Target, a type II toxin-antitoxin system RelE/ParE family toxin from the Parcubacteria group: MIHYSIHFTKRSEDDAVRLDSSILKRISVAIETKLSVDPVRFGKPLGYSLRYVRTLRIGDWRVLYQISRTTVIILTIRHRREGYGDLS

Starting nanobody, numbered sequentially along its chain: QVQLQESGGGLVQAGGSLRLSCAASGSIDDILGMGWYRQAPGKEREFVAAIYFHGIPNYADSVKGRFTISRDNAKNTVYLQMNSLKPEDTAVYYCAVALLEDPDDLYWGQGTQVTVSS

Structure prediction before any mutation:
């Protein structure tokens, strides 16, 4: 069983700081219990996007990430509705 | 609107080099990544290389060691240095951009022809 280390980009750290503590806890638990264990199985390729970008959905949130050898690189944490014509 | 302008394609002998450029402009806030895909006659479009906002590139196995992708952060421009070109590299090369605001959509350039003669 391979265990993946988790690396947060500066952007994903900034995203996390802006989250409510309860949402952050849910997302952190999902990253630790799913992505650190089996990032291929629990997430999926981000459809119609650049190669090697993957997504994990947690409620109305998405974690965008990449797999590099035994590291999961957390790119950004986005609310699902952020592309809905209003950027706030 | 996002606009992509590719340049640098052309005809070259096997073993030669070319450098492709792609500048992104228009409604660009934050870029997830920029990359290159290619399509040869009778084949499906395939991934070549991409570079993401964290600066680490990825390459298709067929081009590793021969092609280098780089980005000018100030100009939203990506480059593909193609060395040791082979006839198999002959294709239309397309620039692609993904935005953080709408990462499910790629924006595509018009393509630039690269032809490698034996």
């Amino acid at each position: 069983m391979i265990h993946y280390s988790i690396h947060f980009t500066k952007r994903s750290e900034d995203d996390a700081v802006r989250l409510d503590s309860s949402i952050l806890k849910r997302i952190s638990v999902a990253i630790e219990t799913k992505l650190s264990v089996d990032p291929v199985r629990f997430g999926k390729p981000l459809g119609y996007s650049l190669r090697y970008v993957r997504t994990l959905r947690i409620g109305d949130w998405r974690v965008l990430y990449q797999i590099s050898r035994t590291t999961v690189i957390i790119l950004t944490i986005r609310h699902r509705r952020e592309g809905y014509g209003d950027l706030s | 609107q996002v606009q992509l302008q590719e340049s640098g394609g052309g005809l070259v002998q096997a073993g030669g080099s070319l450098r492709l450029s792609c500048a992104a402009s228009g409604s660009i806030d934050d870029i997830l990544g920029m990359g290159w895909y290619r399509q040869a006659p009778g084949k499906e479009r395939e991934f070549v290389a991409a570079i993401y906002f964290h600066g680490i590139p990825n390459y298709a196995d067929s081009v590793k060691g021969r092609f280098t992708i780089s980005r000018d952060n100030a100009k939203n421009t990506v480059y593909l240095q193609m060395n040791s070109l082979k006839p198999e590299d002959t294709a239309v090369y397309y620039c692609a951009v993904a935005l953080l605001e709408d990462p499910d959509d790629l924006y595509w350039g018009q393509g630039t022809q690269v032809t490698v003669s034996s």

All structures and binding effects described here are computed, and none has been measured.

## Trial 1

Q: What happens when the binder's CDR2 takes the swap F53L?

A: Predicted affinity falls sharply, and no reliable pose emerges. The parent's F53 lies against target T9, R11 and L75. Leucine is also hydrophobic, so this patch probably needs the reach or flat face of the ring.

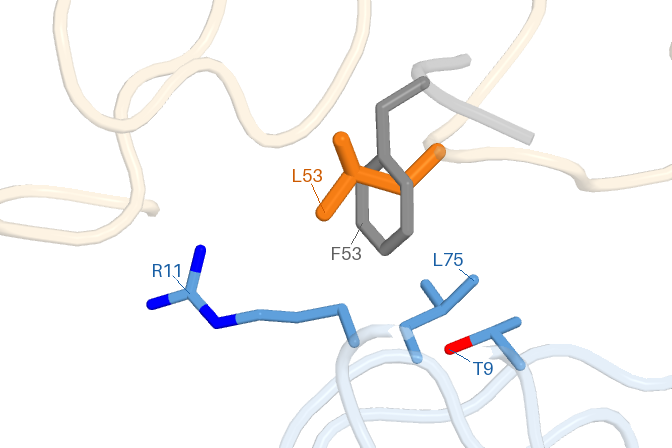
F53L beside target T9, R11 and L75, with the old side chain gray, the new one orange and target residues blue. These views use one predicted model apiece and draw its polar contacts as dashes; only those that persist from model to model count as bonds in the text.

## Trial 2

Q: How does the binder fare with D29Y+Y52D+D104S, one swap in each CDR?

A: The modelled interface deteriorates badly, leaving no dependable pose. Binder D29 has no stable contact to lose. Binder Y52, however, packs against target L50, V53 and Q66 and hydrogen-bonds to the R51 backbone, while binder D104 forms a salt bridge with target R62. Aspartate in a partly hydrophobic site and the loss of a charge pair are both plausible costs.

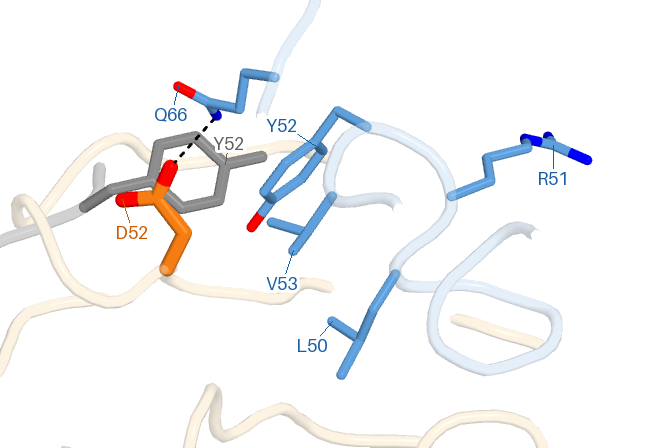
Y52D with target L50, R51, Y52, V53 and Q66.

## Trial 3

Q: What does D105T do in the binder's CDR3?

A: It is predicted to improve binding, and the parent now carries T105. Old and new side chains alike only graze target Y48, so the contacts do not explain the gain.

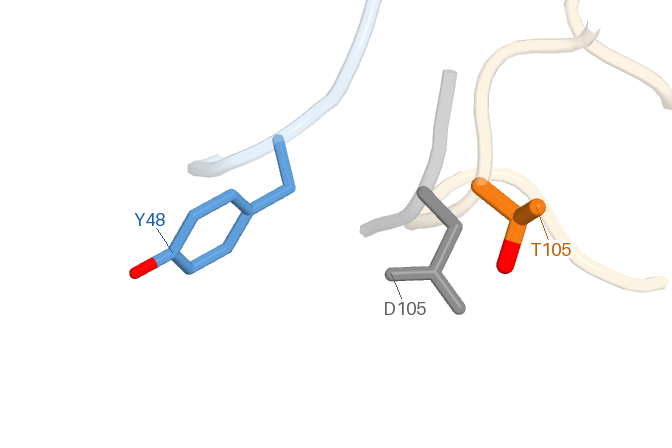
D105T next to target Y48.

## Trial 4

Q: What comes of Y52L+Y59D in CDR2 with L100A in CDR3?

A: Predicted affinity drops steeply. Binder L52 packs against target Y52, V53 and Q66, but lacks tyrosine's contact with L50 and its hydrogen bond to R51. Binder A100 only brushes the target, whereas leucine packed against target R11 and T76. Position 59 stays marginal. Elsewhere, binder F53 leaves target T9 and R11, and framework Y37 loses its bond to the target's R51 backbone. The smaller side chains may unsettle their neighbors.

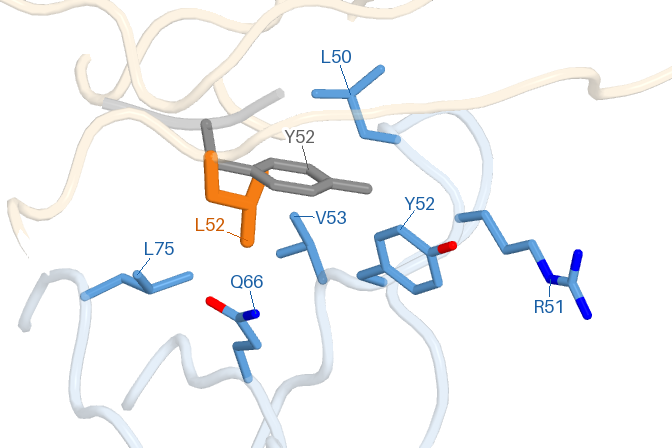
Y52L among target L50, R51, Y52, V53, Q66 and L75.

## Trial 5

Q: And H54N in CDR2 together with L100V in CDR3?

A: The pair is predicted to impair binding greatly. Binder N54 keeps the hydrogen bond to target Q66 but loses the ring's packing on L75. Binder V100 touches target R11 and R78, giving up T76 and a backbone hydrogen bond to R78. Either loss could matter.

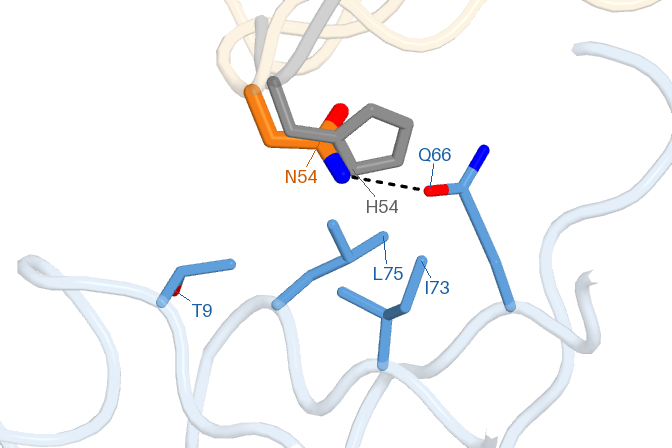
H54N near target T9, Q66, I73 and L75.

## Trial 6

Q: Where does I28T+L100F+E101R, spanning CDR1 and CDR3, leave the binder?

A: Predicted affinity is essentially unchanged, and the parent stays. Binder position 28 makes no lasting contact either way. Binder F100 covers target R11 and T76 as leucine did, suggesting room for a larger hydrophobic group. Binder R101 merely skims target R78, and the backbone hydrogen bonds from both CDR3 positions to that residue disappear.

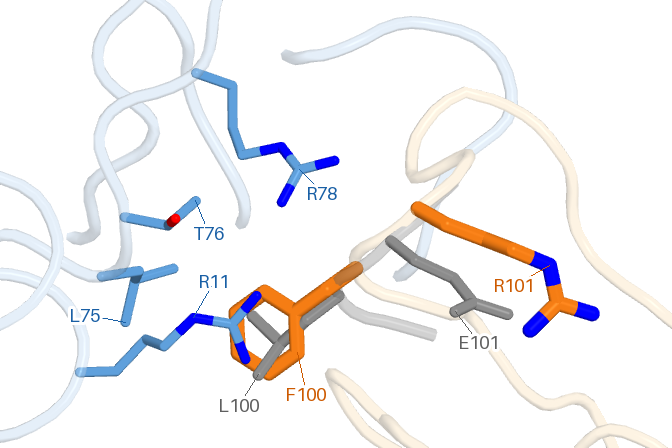
L100F and E101R with target R11, L75, T76 and R78.

## Trial 7

Q: What follows from M34A+A50T+D104E, spread over the three CDRs?

A: The modelled interface deteriorates markedly. Yet binder T50 gains packing on target L50, and binder E104 keeps the salt bridge to target R62 while reaching L46. These contacts do not explain the result. Binder position 34 hardly meets the target, but its side chain usually faces the nanobody core, where alanine might leave a cavity.

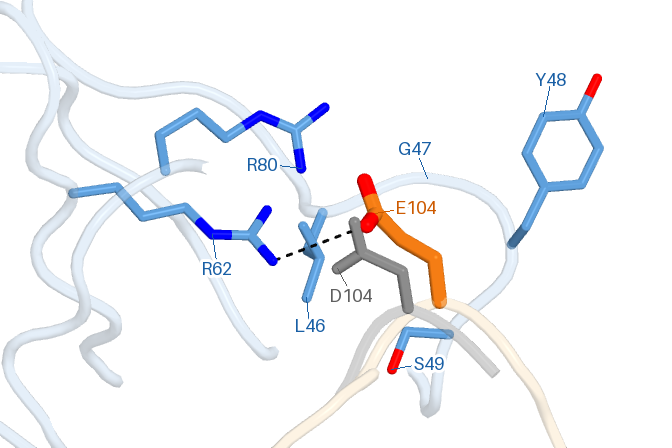
D104E with target L46, Y48, S49 and R62.

## Trial 8

Q: What is the effect of D30Y in CDR1 with F53W+Y59D in CDR2?

A: Predicted affinity falls a long way, and the pose shifts. Binder Y30 trades a salt bridge with target R11 for packing on L75, while binder D29 takes over the charge pair. Binder W53 and D59 find no stable contact. Framework Y37 and F47 lose their hold on the target's R51–Y52 loop. The added bulk may force the binder out of place.

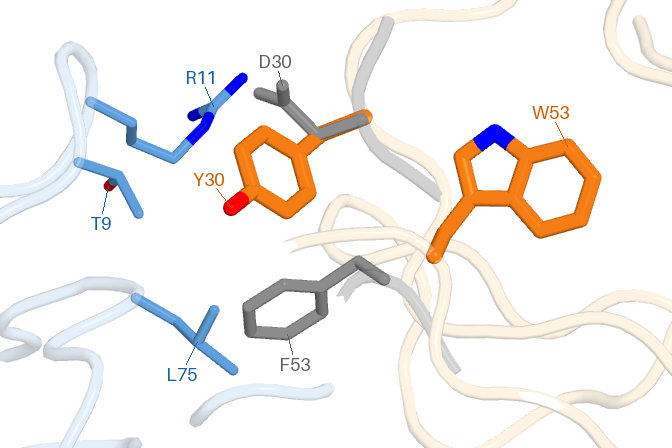
D30Y and F53W near target T9, R11 and L75, with the old binder laid onto the new pose.

## Trial 9

Q: How about I56W in CDR2 plus L106S in CDR3?

A: These swaps are predicted to impair binding severely, and the complex cannot be placed with confidence. The parent's L106 rests on target S49 and L50, hydrophobic cover that serine cannot supply. Binder I56 only skirts target S68 and I73, though tryptophan could crowd that edge.

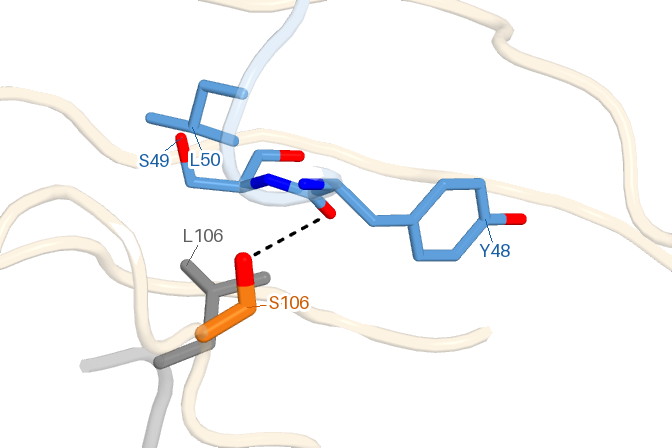
L106S beside target Y48, S49 and L50.

## Trial 10

Q: What does G35F+Y52V+D102A, again one swap per CDR, bring?

A: A large fall in predicted affinity, with no trustworthy pose. Binder G35 sits close to target L50, where a ring may not fit. Valine at binder position 52 has neither tyrosine's reach nor its hydroxyl. Binder D102 has no consistent partner in this parent, making it a less obvious cause.

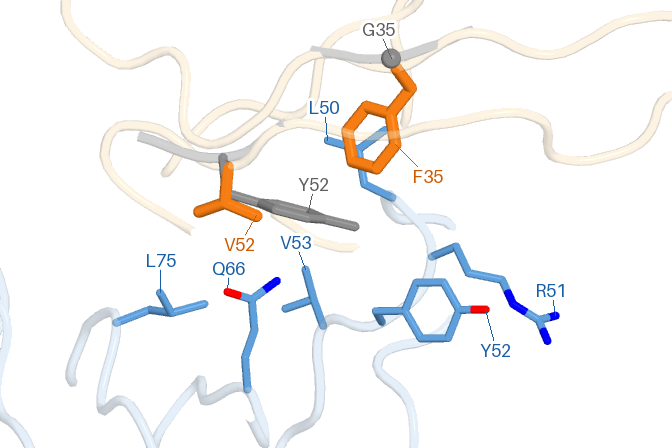
Y52V and G35F near target L50, R51, V53 and Q66, with the variant laid onto the parent's pose.

## Trial 11

Q: What happens with F53M in CDR2 and P103G+L106T in CDR3?

A: The modelled interface deteriorates drastically, and the pose becomes uncertain. All three positions provide packing in the parent: F53 on target T9, R11 and L75, P103 on target L46 and L64, and L106 on target S49 and L50. Glycine may also loosen the loop, but the costs cannot be separated.

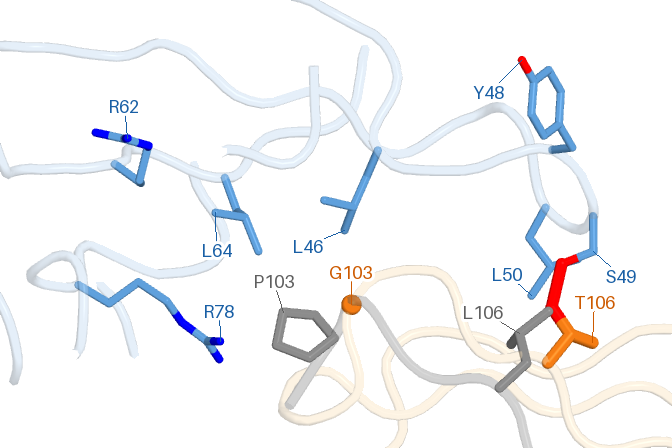
P103G and L106T with target L46, S49, L50 and L64.

## Trial 12

Q: How does the single CDR1 swap L32F turn out?

A: Predicted affinity falls heavily. Binder L32 touches target V53, and phenylalanine extends this to L64 and L75, but binder P103 comes off target L46. The ring may crowd CDR3, so touching more target residues need not mean a better fit.

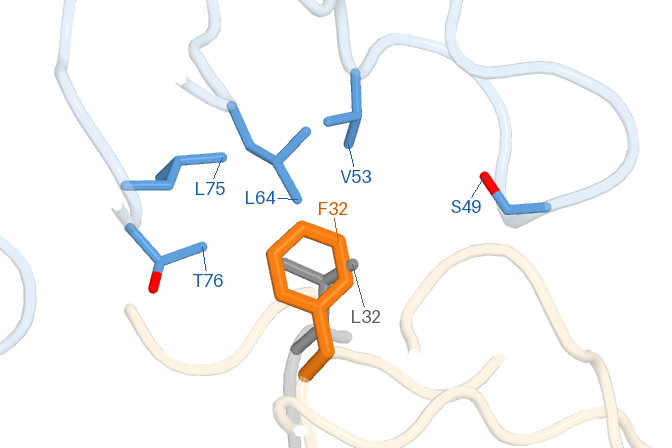
L32F among target V53, L64 and L75.

## Trial 13

Q: What do the adjacent CDR2 swaps P57T+N58H do?

A: The modelled interface improves, and both join the parent. Binder position 57 stays clear of the target, while H58 packs against target Y52 as asparagine did. Binder L100 even loses its backbone hydrogen bond to target R78. Ring-to-ring packing or a freer backbone could help, though the contacts do not settle it.

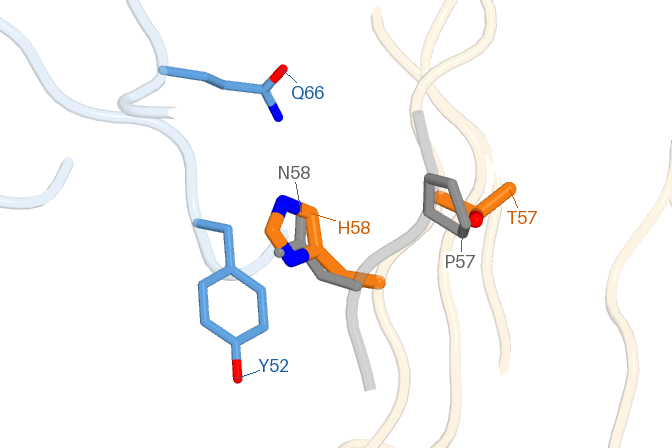
N58H and P57T near target Y52 and Q66.

## Trial 14

Q: What results from L99F+L100I+P103Y, all in CDR3?

A: Predicted affinity rises, and all three are carried forward. Binder F99, like the leucine before it, makes no sustained contact. Binder I100 adds target R78 to R11 and T76. Binder Y103 keeps proline's packing on target L46 and L64 and its backbone hydrogen bond to S49, and also reaches R62. Wider packing against the arginines may outweigh the salt bridge lost between binder D104 and target R62.

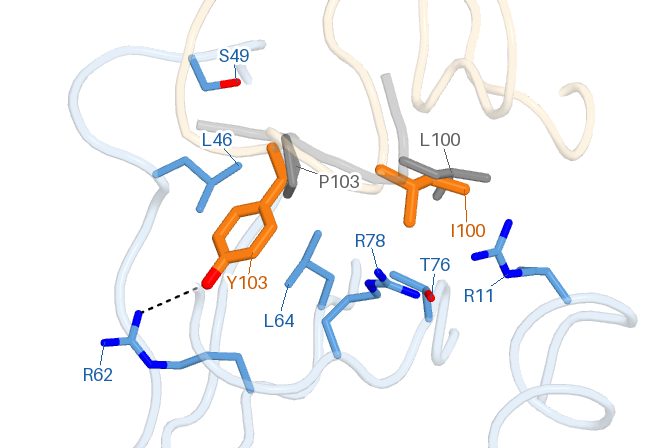
P103Y and L100I with target R11, L46, R62, L64, T76 and R78.

## Trial 15

Q: How does this parent respond to G33K in CDR1 plus Y103T in CDR3?

A: The combination is predicted to impair binding greatly, and no credible pose remains. Binder G33 lies close to target L50, an awkward place for a long, charged side chain. Threonine at binder position 103 probably cannot span target L46, R62 and L64 as tyrosine does.

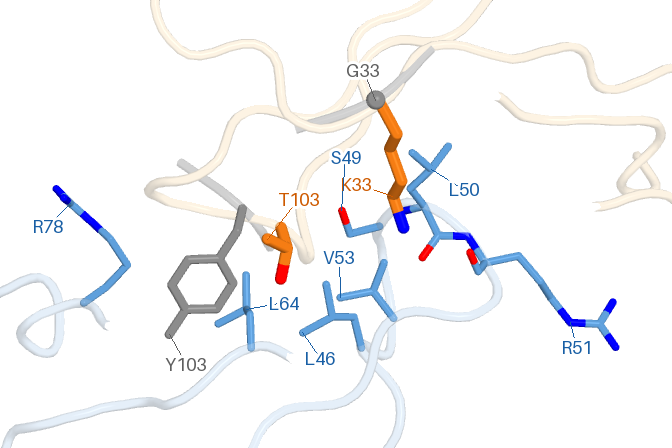
Y103T and G33K near target L46, S49, L50 and L64, with the variant laid onto the parent's pose.

## Trial 16

Q: What does F53P do to CDR2?

A: The modelled interface deteriorates sharply. Proline keeps none of the ring's contacts with target T9, R11 and L75, and binder H54 also slips off L75. New packing between binder I56 and target I73 evidently does not compensate.

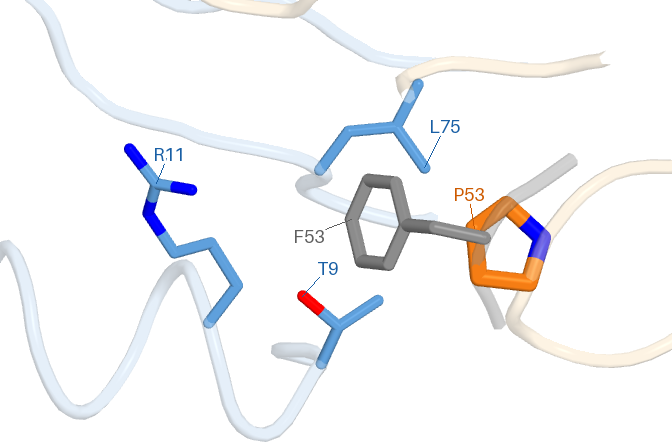
F53P with target T9, R11 and L75.

## Trial 17

Q: And F53V in CDR2 combined with D102E in CDR3?

A: Predicted affinity drops far below the parent's. Binder V53 reaches only target L75, missing T9 and R11, and binder H54 loses its hydrogen bond to target Q66. In this parent D102 forms a salt bridge with target R81, which the longer glutamate fails to keep despite having the same charge.

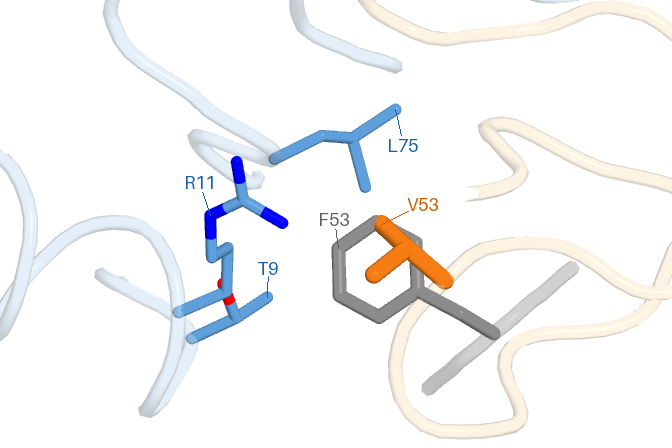
F53V beside target T9, R11 and L75.

## Trial 18

Q: What is the outcome of G33L+I56L+E101M, across the three CDRs?

A: They are predicted to impair binding. Binder M101 replaces a salt bridge to target R78 with packing alone, and binder L56 stays peripheral. Binder L33 now presses on target L50, while binder Y52 loses both L50 and its bond to the R51 backbone. The new leucine may be displacing the tyrosine.

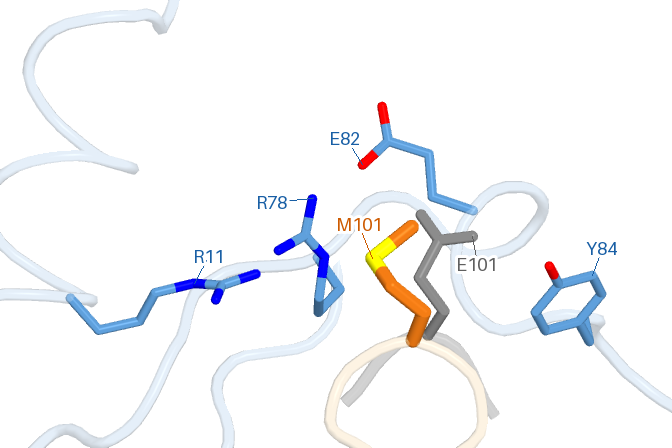
E101M with target R11, R78, E82 and Y84.

## Trial 19

Q: What comes of H58D in CDR2 with Y103P in CDR3?

A: The modelled interface deteriorates greatly, even though binder D58 gains a salt bridge with target R51 and binder D104 regains one with R62. Binder P103 lacks tyrosine's packing on target R62, and framework F47 loses target Y52. Ring packing may be worth more here than the added charge pairs.

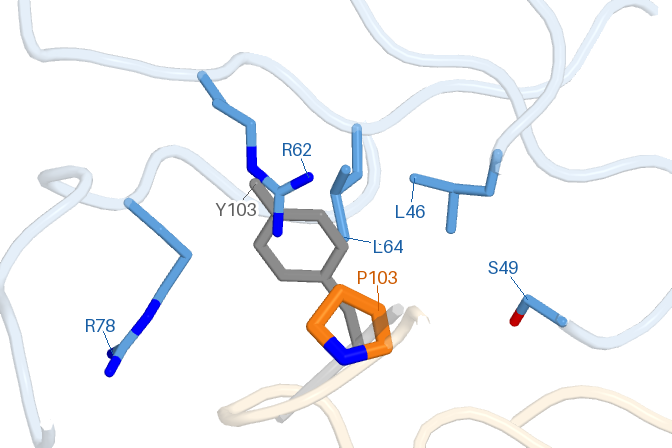
Y103P with target L46, S49, R62 and L64.

## The resulting design

The best design is the parent from trial 14, carrying P57T+N58H+L99F+L100I+P103Y+D105T. Its modelled interface is confident, and its predicted affinity is far above that of the start.

Final sequence: QVQLQESGGGLVQAGGSLRLSCAASGSIDDILGMGWYRQAPGKEREFVAAIYFHGITHYADSVKGRFTISRDNAKNTVYLQMNSLKPEDTAVYYCAVAFIEDYDTLYWGQGTQVTVSS

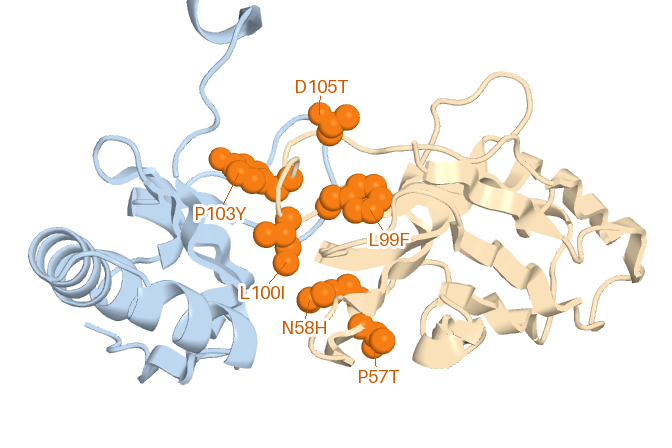
The whole final complex, with the target pale blue, the binder pale orange and side chains that differ from the start as orange spheres.

## What this target wants

The predictions favor an aromatic CDR2. Binder F53 covers target T9, R11 and L75, and has the clearest support, since two single swaps there each cut predicted affinity sharply. Binder Y52 packs around target L50 and V53 and bonds to the R51 backbone, H54 bonds to target Q66, and H58 meets target Y52. Framework Y37 and F47 hold the same R51–Y52 loop.

In CDR3, the favored pattern is a sizeable hydrophobic residue at 100, tyrosine at 103 over target L46, R62 and L64, leucine at 106 against target S49 and L50, and threonine rather than aspartate at 105. Acidic residues meet the target's arginines: binder D30 pairs with R11, E101 with R78, and D102 and D104 with R81. Most of these preferences come from combined swaps and are less certain.

The predictions argue against replacing the rings at binder positions 52 and 53, enlarging L32 to phenylalanine and, more tentatively, filling the glycines at 33 and 35 or giving up packing for an extra salt bridge.